The surface this binder covers is a patch of strands and loops, mixing charged and hydrophobic side chains, on an alpha amylase C-terminal domain-containing protein from Salmonella enterica. The binder is an antibody Fv with a heavy and a light chain. Every structure here is predicted, and every binding outcome is computed from those structures rather than measured.

Target sequence: SNCIAFSRSGTEENPGCVVVLSNGDDGEKTLLLGDNYANKTWRDFLGNRNEHVVTNDQGEATFFCNAGSVSVWVIEDV

Starting binder: VH: EVQLQESGAELMKPGASVKISCKATGYGFGGGFSEWIKQRPGHSLEWIGEIQTLFGSKYYNEKVKGKVTFTADASSNTAYMQLSSLTSEDSAVYYCARTFRGYPYWGQGTTLTVSS VL: DIELTQSPATLSVTPGDSVSLSCRASQSIQIAVHWYQQKSHESPRLLIKYADKLHSGIPSRFSGSGSGTDFTLSINSVETEDFGVYFCQQILIGPYTFGGGTKLDIK

Co-folded model of the target and the binder:
Amino acid sequence: SNCIAFSRSGTEENPGCVVVLSNGDDGEKTLLLGDNYANKTWRDFLGNRNEHVVTNDQGEATFFCNAGSVSVWVIEDV
Amino acid sequence: EVQLQESGAELMKPGASVKISCKATGYGFGGGFSEWIKQRPGHSLEWIGEIQTLFGSKYYNEKVKGKVTFTADASSNTAYMQLSSLTSEDSAVYYCARTFRGYPYWGQGTTLTVSS
Amino acid sequence: DIELTQSPATLSVTPGDSVSLSCRASQSIQIAVHWYQQKSHESPRLLIKYADKLHSGIPSRFSGSGSGTDFTLSINSVETEDFGVYFCQQILIGPYTFGGGTKLDIK
Repeated sequence: SNCIAFSRSGTEENPGCVVVLSNGDDGEKTLLLGDNYANKTWRDFLGNRNEHVVTNDQGEATFFCNAGSVSVWVIEDV
Repeated sequence: EVQLQESGAELMKPGASVKISCKATGYGFGGGFSEWIKQRPGHSLEWIGEIQTLFGSKYYNEKVKGKVTFTADASSNTAYMQLSSLTSEDSAVYYCARTFRGYPYWGQGTTLTVSS
Repeated sequence: DIELTQSPATLSVTPGDSVSLSCRASQSIQIAVHWYQQKSHESPRLLIKYADKLHSGIPSRFSGSGSGTDFTLSINSVETEDFGVYFCQQILIGPYTFGGGTKLDIK
């Protein structure tokens, strides 16, 4: 497919991130990040997306990417 | 500690343009969202828009399209908002704000008075 | 745009009273709401972030609750320094709109 996502685990000093890429249409990927990432609010640090994403009690959420672009989601509520 | 310093109060004539600055100081990477908020006397807060100061991504409230232009200088950690074709409706206090690691920091406000 | 409706517009109380201020969103904003206090001639001061998280340095008499569309800011035993205007702001999706404010006055 034309959309992929991956995550990088963080530390107390350097929280993890979620990257979503698309070389086609607008894309989205649902990731289960685990209990350590439950109820966190994320923002695309690049500013290509203007919504925030909130992970549920299991650390699961859907992250978005514009067509032919990339988004880099970071935790705002650290 | 992060602090936001806005440029000083401005008295302007109708039709002119003005550029308001917002400098973030403290130990931190300059990449963040610099947001702008307008407050006219007796009115609530109005979100104008934002600029990502490192990557240059911009988002304007539709209500200010064509009135406002954002720029930023990442090396000085300073964001700018230019207002053009000033009218009395532009008289307000303009705040800059920056969310850094979950903490919104607010500048002290810049009072703009547009009077003939 | 997501509209935030704050009520009441003005609330007159005696110090020591407990109060609740309402913020209602036109569509679900999950927990993505901040509450601010603004005193005359000052910039807004953050009180509550993400619906219910008390900001560092804010007195514990302030609390927030709610999710979805209905949010409440509560002040237990109002003190004289609490008088001013209170705003909610949604931060889920731009434009990040503010409510019209609730003015807390001394009775």

Numbering runs sequentially along each chain, without an antibody scheme. The heavy chain meets target R43 and the loop from F45 to N50. The light chain also reaches target R43 and N50, along with T41, E51, H52, V54 and D77.

Which direction does predicted binding move with heavy F55→K, light Y50→H and light I91→L? Heavy F55 starts against target F45 and L46, light Y50 rests on target T41 and D77, and the backbone of light I91 hydrogen-bonds to target H52.

Sharply downward, so the starting design stays. The mutant cannot be placed reliably on the target. Losing aromatic packing is a plausible cause, but no single replacement can be blamed.

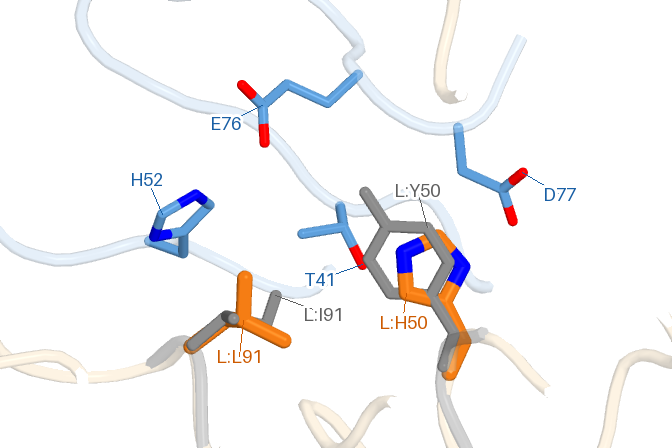
Light Y50→H and I91→L are overlaid on the earlier pose near target T41, H52 and D77, with old side chains gray, new ones orange and target residues blue. Dashes in these pictures mark polar contacts in a single prediction; the text goes by what most predictions agree on, which may be fewer bonds.

True or false: heavy R101→L, replacing an arginine that only grazes target E13, E76 and V78, is predicted to favor binding.

True, and the replacement is carried forward. Leucine just brushes target E76 and V78, while heavy E35 gains a salt bridge to target R43. The benefit may be indirect, since leucine's own contacts do not explain it.

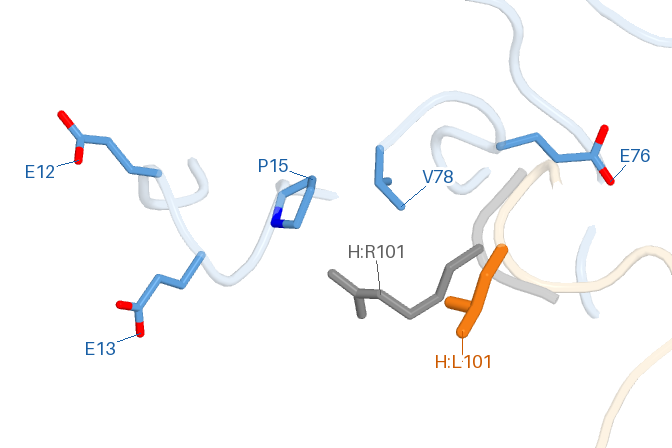
Heavy R101→L is shown with target E13, E76 and V78.

What happens to predicted affinity when heavy F33→Y, Y59→K and F100→Y are introduced? Heavy F33 lies against target R43, F45 and G47, heavy Y59 touches target N50, and heavy F100 has no lasting contact.

It falls steeply, and all three are discarded. No dependable bound arrangement emerges, so the contacts cannot say which replacement does the harm.

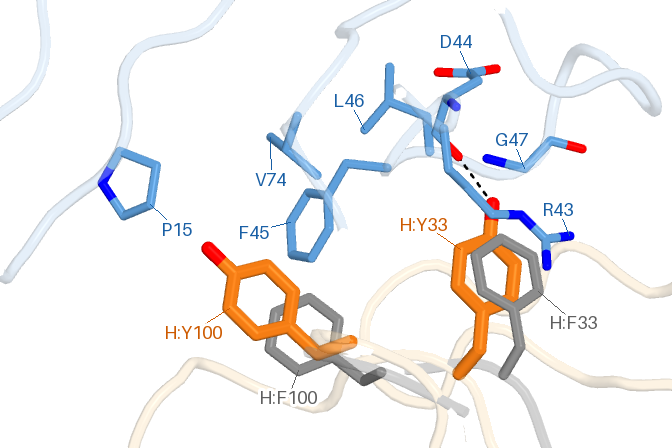
Heavy F33→Y and F100→Y appear with target R43, F45, G47 and V74.

Judge light Q30→S, which shortens a side chain resting on target V54 in the first light-chain binding loop: does predicted binding drop?

No, it holds steady, and the glutamine stays. Serine still touches target V54, suggesting that this contact does not need the longer side chain.

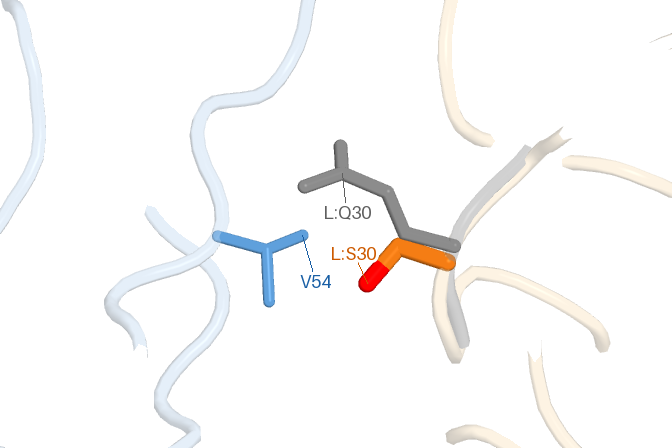
Light Q30→S is shown beside target V54.

Which way does modelled binding move with heavy G32→V, at a glycine that scarcely reaches target F45?

Nowhere; it stays about flat, and valine is not adopted. It settles against target F45, and heavy L101 against target V78, but the salt bridge from heavy E35 to target R43 disappears. The gains and the loss may cancel.

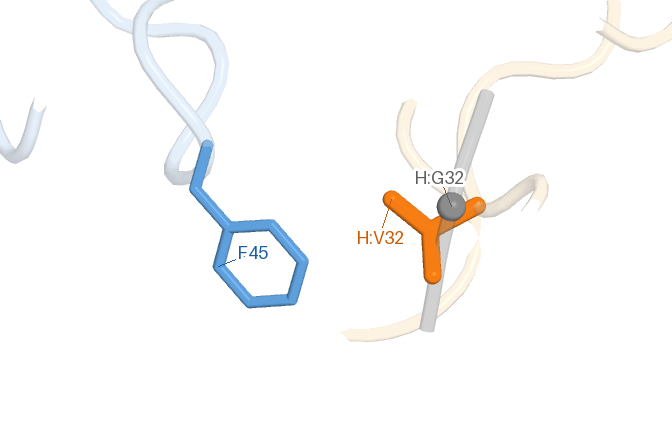
Heavy G32→V is shown beside target F45.

True or false: heavy F100→S, removing a ring in the third heavy-chain loop that makes no consistent target contact, is expected to favor binding.

False; predicted binding is essentially unaffected, and phenylalanine remains. Serine finds no steady partner either, which suggests that the position contributes little directly. A backbone hydrogen bond between light G94 and target N50 is lost without evident cost.

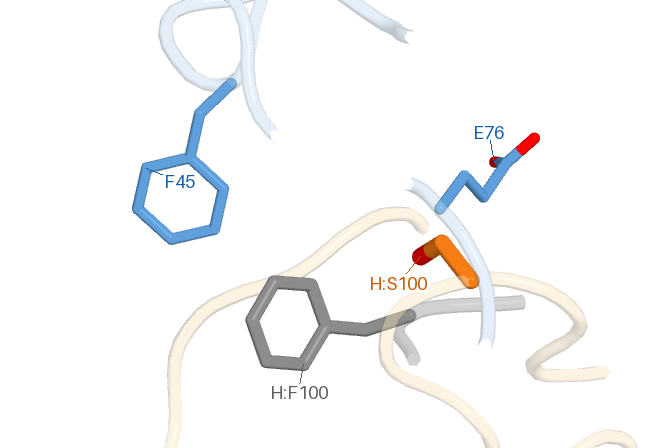
Heavy F100→S appears with target F45 and E76.

What happens to computed affinity with light L92→I? This leucine, in the third light-chain loop, leans on target H52 and hydrogen-bonds to it through its backbone.

It rises, and this mutant becomes the best design so far. Isoleucine keeps the packing and the backbone-to-backbone bond, though it loses another backbone bond to target H52. Its branching near the main chain might steady the loop, but the contacts alone do not explain the gain.

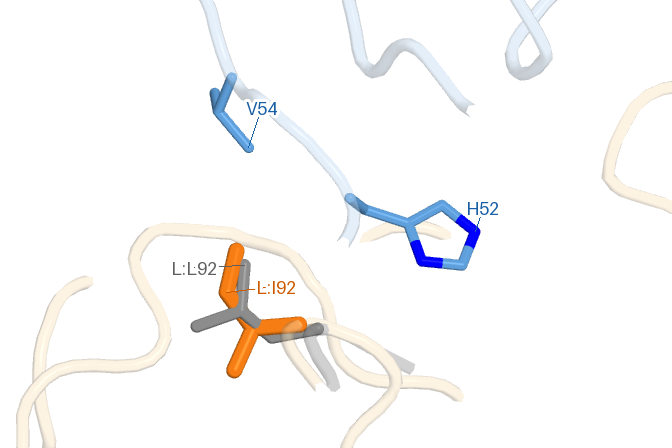
Light L92→I is shown with target H52 and V54.

Judge heavy S57→N, where serine hydrogen-bonds to the backbone of target L46 and touches target G47: does predicted binding drop?

No, it holds steady, so serine is retained. Asparagine preserves both contacts and adds a hydrogen bond to target N48, while heavy Y59 gains one to the backbone of target G47. Light K53, however, loses its salt bridge to target D77. New hydrogen bonds may bring little when they merely replace bonds to water.

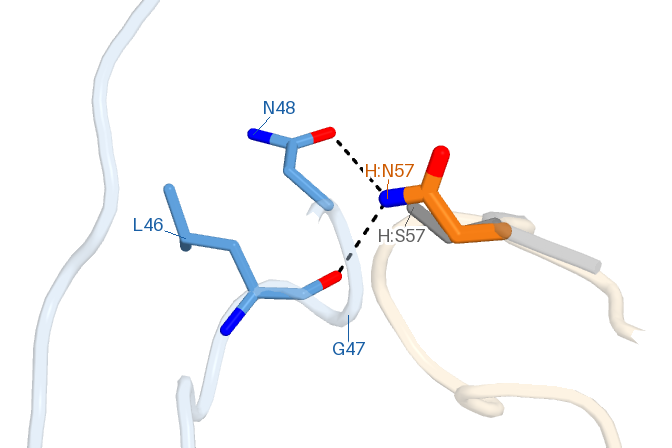
Heavy S57→N appears alongside target L46, G47 and N48.

Which direction does predicted binding take with light Y96→K? The tyrosine lies against target R43 and H52, and hydrogen-bonds to target R43 and the backbone of target N50.

It stays roughly level, and the mutant is set aside. Lysine gives up those contacts and puts a positive charge near target R43. The contacts leave this tolerance unexplained.

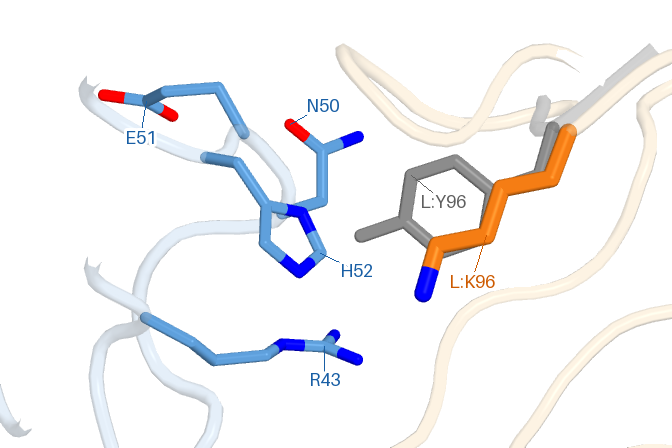
Light Y96→K is shown with target R43, N50 and H52.

True or false: heavy F55→K, light K53→N and light Y96→E together are predicted to favor binding. Heavy F55 covers target F45 and L46, light K53 pairs with target D77, and light Y96 meets target R43, N50 and H52.

False; they strongly disfavor it in the prediction, and none is kept. The binder has no trustworthy placement. Both mutants containing heavy F55→K fare badly, hinting that a charge suits this hydrophobic spot poorly, but neither isolates that replacement.

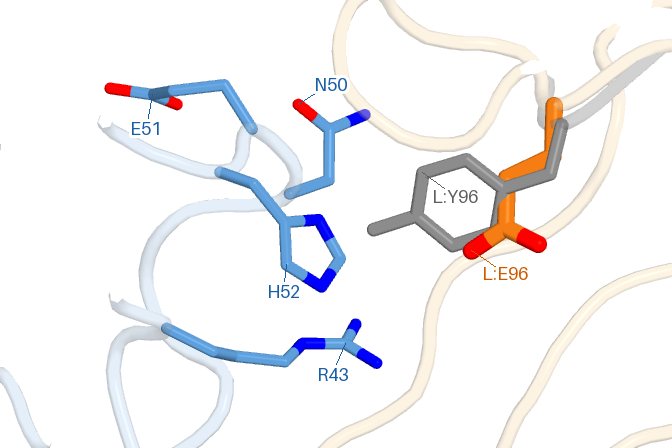
Light Y96→E is overlaid on the earlier pose near target R43, N50 and H52.

What happens to expected affinity when light Y96→F removes the hydroxyl from the tyrosine that hydrogen-bonds to target R43 and N50?

It holds steady, and tyrosine stays. Phenylalanine still rests on target R43 and H52, without the hydrogen bonds. Since lysine is also tolerated, neither those bonds nor the ring seems essential in this design.

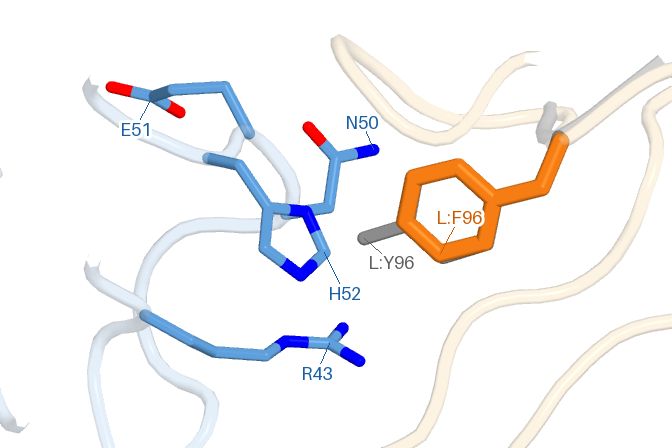
Light Y96→F appears with target R43, N50 and H52.

Judge heavy F33→T, replacing the ring in the first heavy-chain loop that lies across target R43, F45 and G47: does modelled binding drop?

Yes, it drops a long way, and the mutant is rejected. Threonine hardly reaches target R43, and a new hydrogen bond from light Y50 to target E76 does not compensate. The small side chain probably cannot supply the broad packing face of the ring.

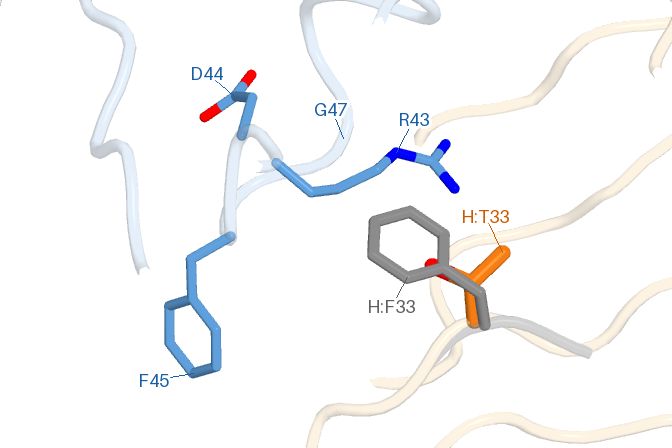
Heavy F33→T is shown with target R43, F45 and G47.

Which direction does computed binding move with light I91→D? In the best design so far, this isoleucine touches target H52 and bonds to it through its backbone.

Downward, so aspartate is not kept. It maintains both contacts but brings a negative charge close to target E76. Repulsion may unsettle the light chain, which loses the K53 salt bridge to target D77, the G94 backbone bond to target N50 and the Y96 packing against target R43.

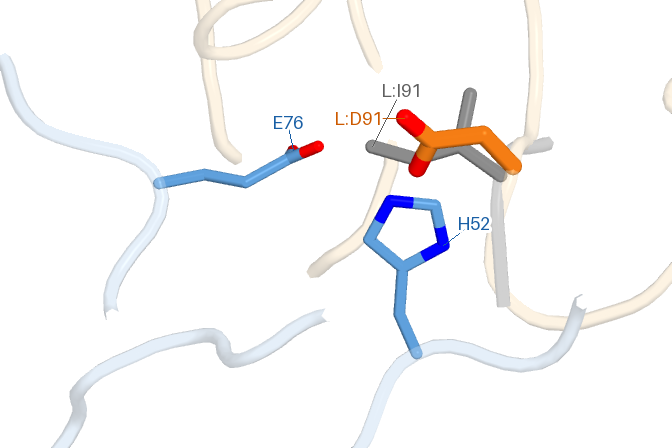
Light I91→D appears with target H52 and E76.

True or false: heavy F29→L, light A32→V and light I91→R together are predicted to favor binding. Heavy F29 skims target F45, light A32 has no regular contact, and light I91 meets target H52 through packing and a backbone bond.

True, and all three are carried forward. Light V32 now nestles against target T41 and H52, while heavy L29 has no stable contact. Light R91 keeps the backbone bond despite lying near the like charge of target R43. Light G94 bonds differently to target N50, and light Y96 stops packing against target R43. The valine's added surface may help, but the credit cannot be divided.

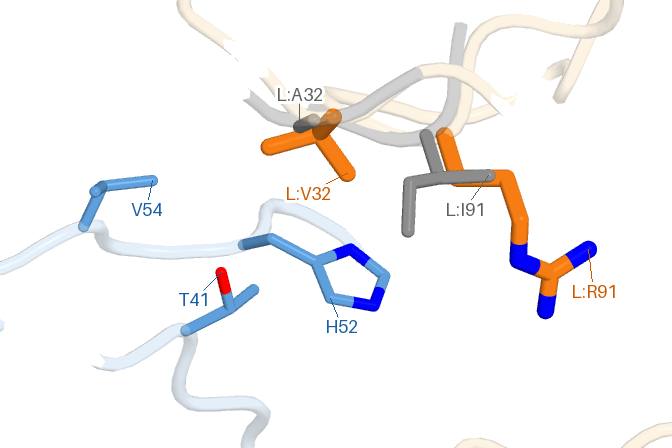
Light I91→R and A32→V are shown with target T41, H52 and V54.

What happens to predicted affinity when heavy F33→R replaces the ring covering target R43, F45 and G47?

It falls sharply, and phenylalanine stays. Arginine touches target R43 and hydrogen-bonds to the backbone of target D44, but it abandons target F45 and G47 and puts like charges together. Taken with the threonine result, this suggests that the site needs a broad, uncharged face.

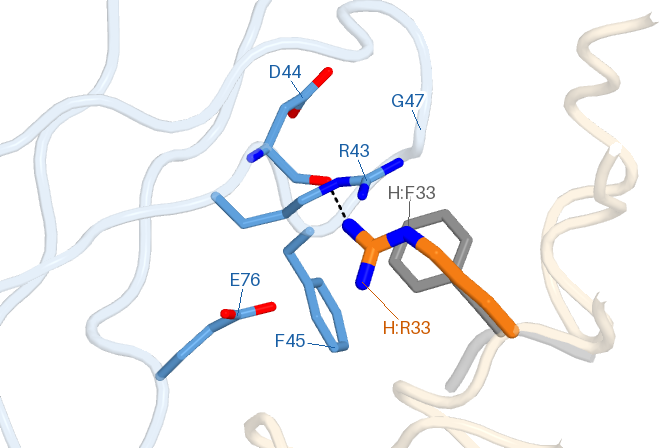
Heavy F33→R appears with target R43, D44, F45 and G47.

Judge light R91→V, removing an arginine that sits near target R43 and bonds through its backbone to target H52: does predicted binding drop?

Yes, it drops, so arginine remains. Valine keeps the backbone bond and removes the like-charge pairing, and heavy E35 gains a salt bridge to target R43. Yet light G94 loses its bond to target N50, so arginine may help hold this loop in a useful shape.

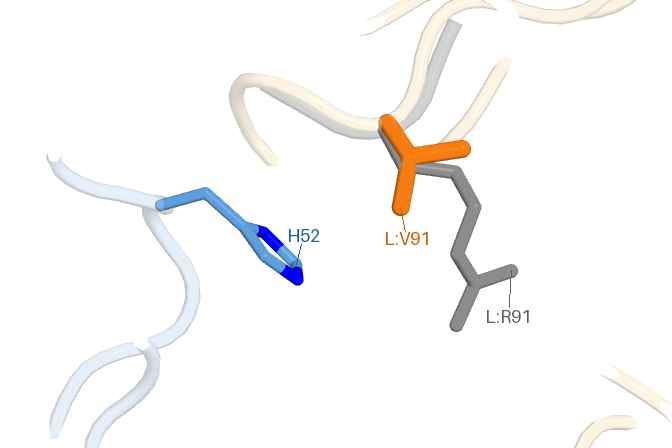
Light R91→V is shown beside target H52.

Which way does modelled binding move when light R91→G strips the side chain from that same backbone partner of target H52?

Downward, and arginine again stays. The backbone bond survives, and heavy Y59 gains hydrogen bonds to the backbones of target G47 and N48. However, light V32 loses contact with target H52, and light G94 its bond to target N50. As with valine, poorer support for the loop is a possible reason.

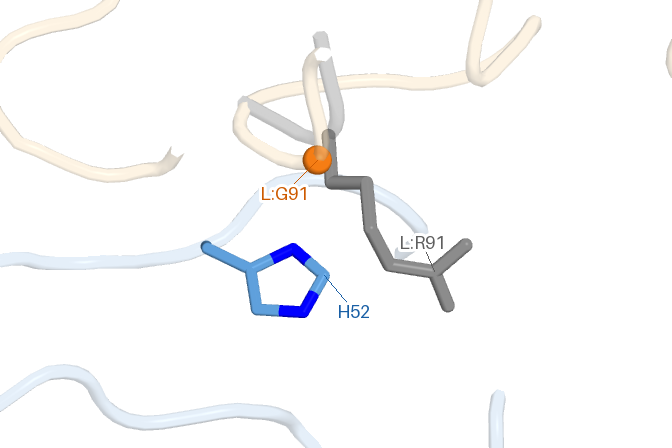
Light R91→G is shown beside target H52.

True or false: heavy E50→T, replacing the glutamate in the second heavy-chain loop that forms a salt bridge with target R43, is expected to favor binding.

False; it disfavors predicted binding, and glutamate is retained. Threonine makes only glancing contact with target R43, which turns to heavy E35 and T99 and loses its hydrogen bond to light Y96. Heavy Q52 gains contact with target L46, but light I92 loses its packing on target H52, and light G94 its bond to target N50. The placement of the negative charge appears to matter.

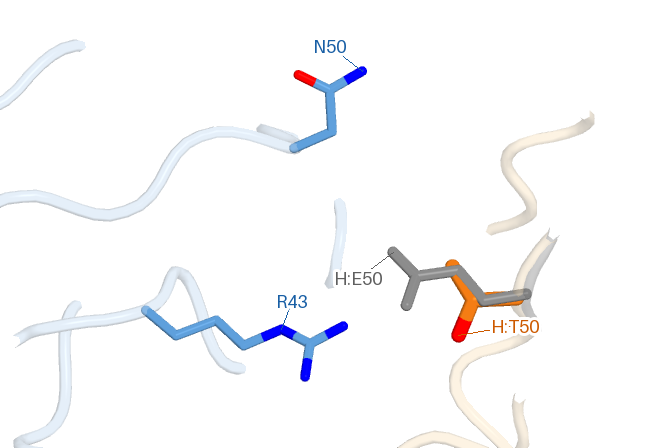
Heavy E50→T appears with target R43 and N50.

Which design comes out best overall? It carries heavy F29→L and R101→L with light A32→V, I91→R and L92→I. It is predicted to bind far better than the starting design, with a confidently modelled interface.

Final binder: VH: EVQLQESGAELMKPGASVKISCKATGYGLGGGFSEWIKQRPGHSLEWIGEIQTLFGSKYYNEKVKGKVTFTADASSNTAYMQLSSLTSEDSAVYYCARTFLGYPYWGQGTTLTVSS VL: DIELTQSPATLSVTPGDSVSLSCRASQSIQIVVHWYQQKSHESPRLLIKYADKLHSGIPSRFSGSGSGTDFTLSINSVETEDFGVYFCQQRIIGPYTFGGGTKLDIK

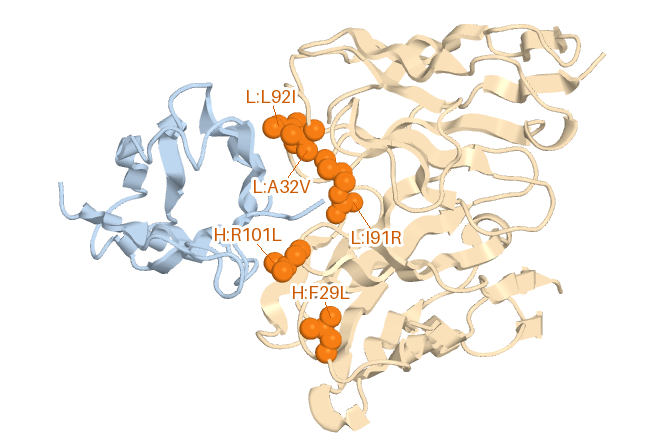
The whole final complex shows the target in pale blue and the binder in pale orange, with side chains that differ from the start as orange spheres.

What does this target want from a binder? The predictions most clearly favor a broad, nonpolar ring at heavy 33, over target R43, F45 and G47, and an acidic side chain at heavy 50 to pair with target R43. Less directly, they support a hydrophobic ring at heavy 55.

Around target H52 they favor isoleucine at light 92, and arginine over valine or glycine at light 91. Valine at light 32 adds packing, though its separate worth is unknown. Leucine is preferred to arginine at heavy 101, while light 30 and 96 and heavy 32, 57 and 100 accept the single replacements tried without clear gain.

The predictions argue against a small or positively charged side chain at heavy 33, losing the acid at heavy 50, and placing an acid at light 91 near target E76.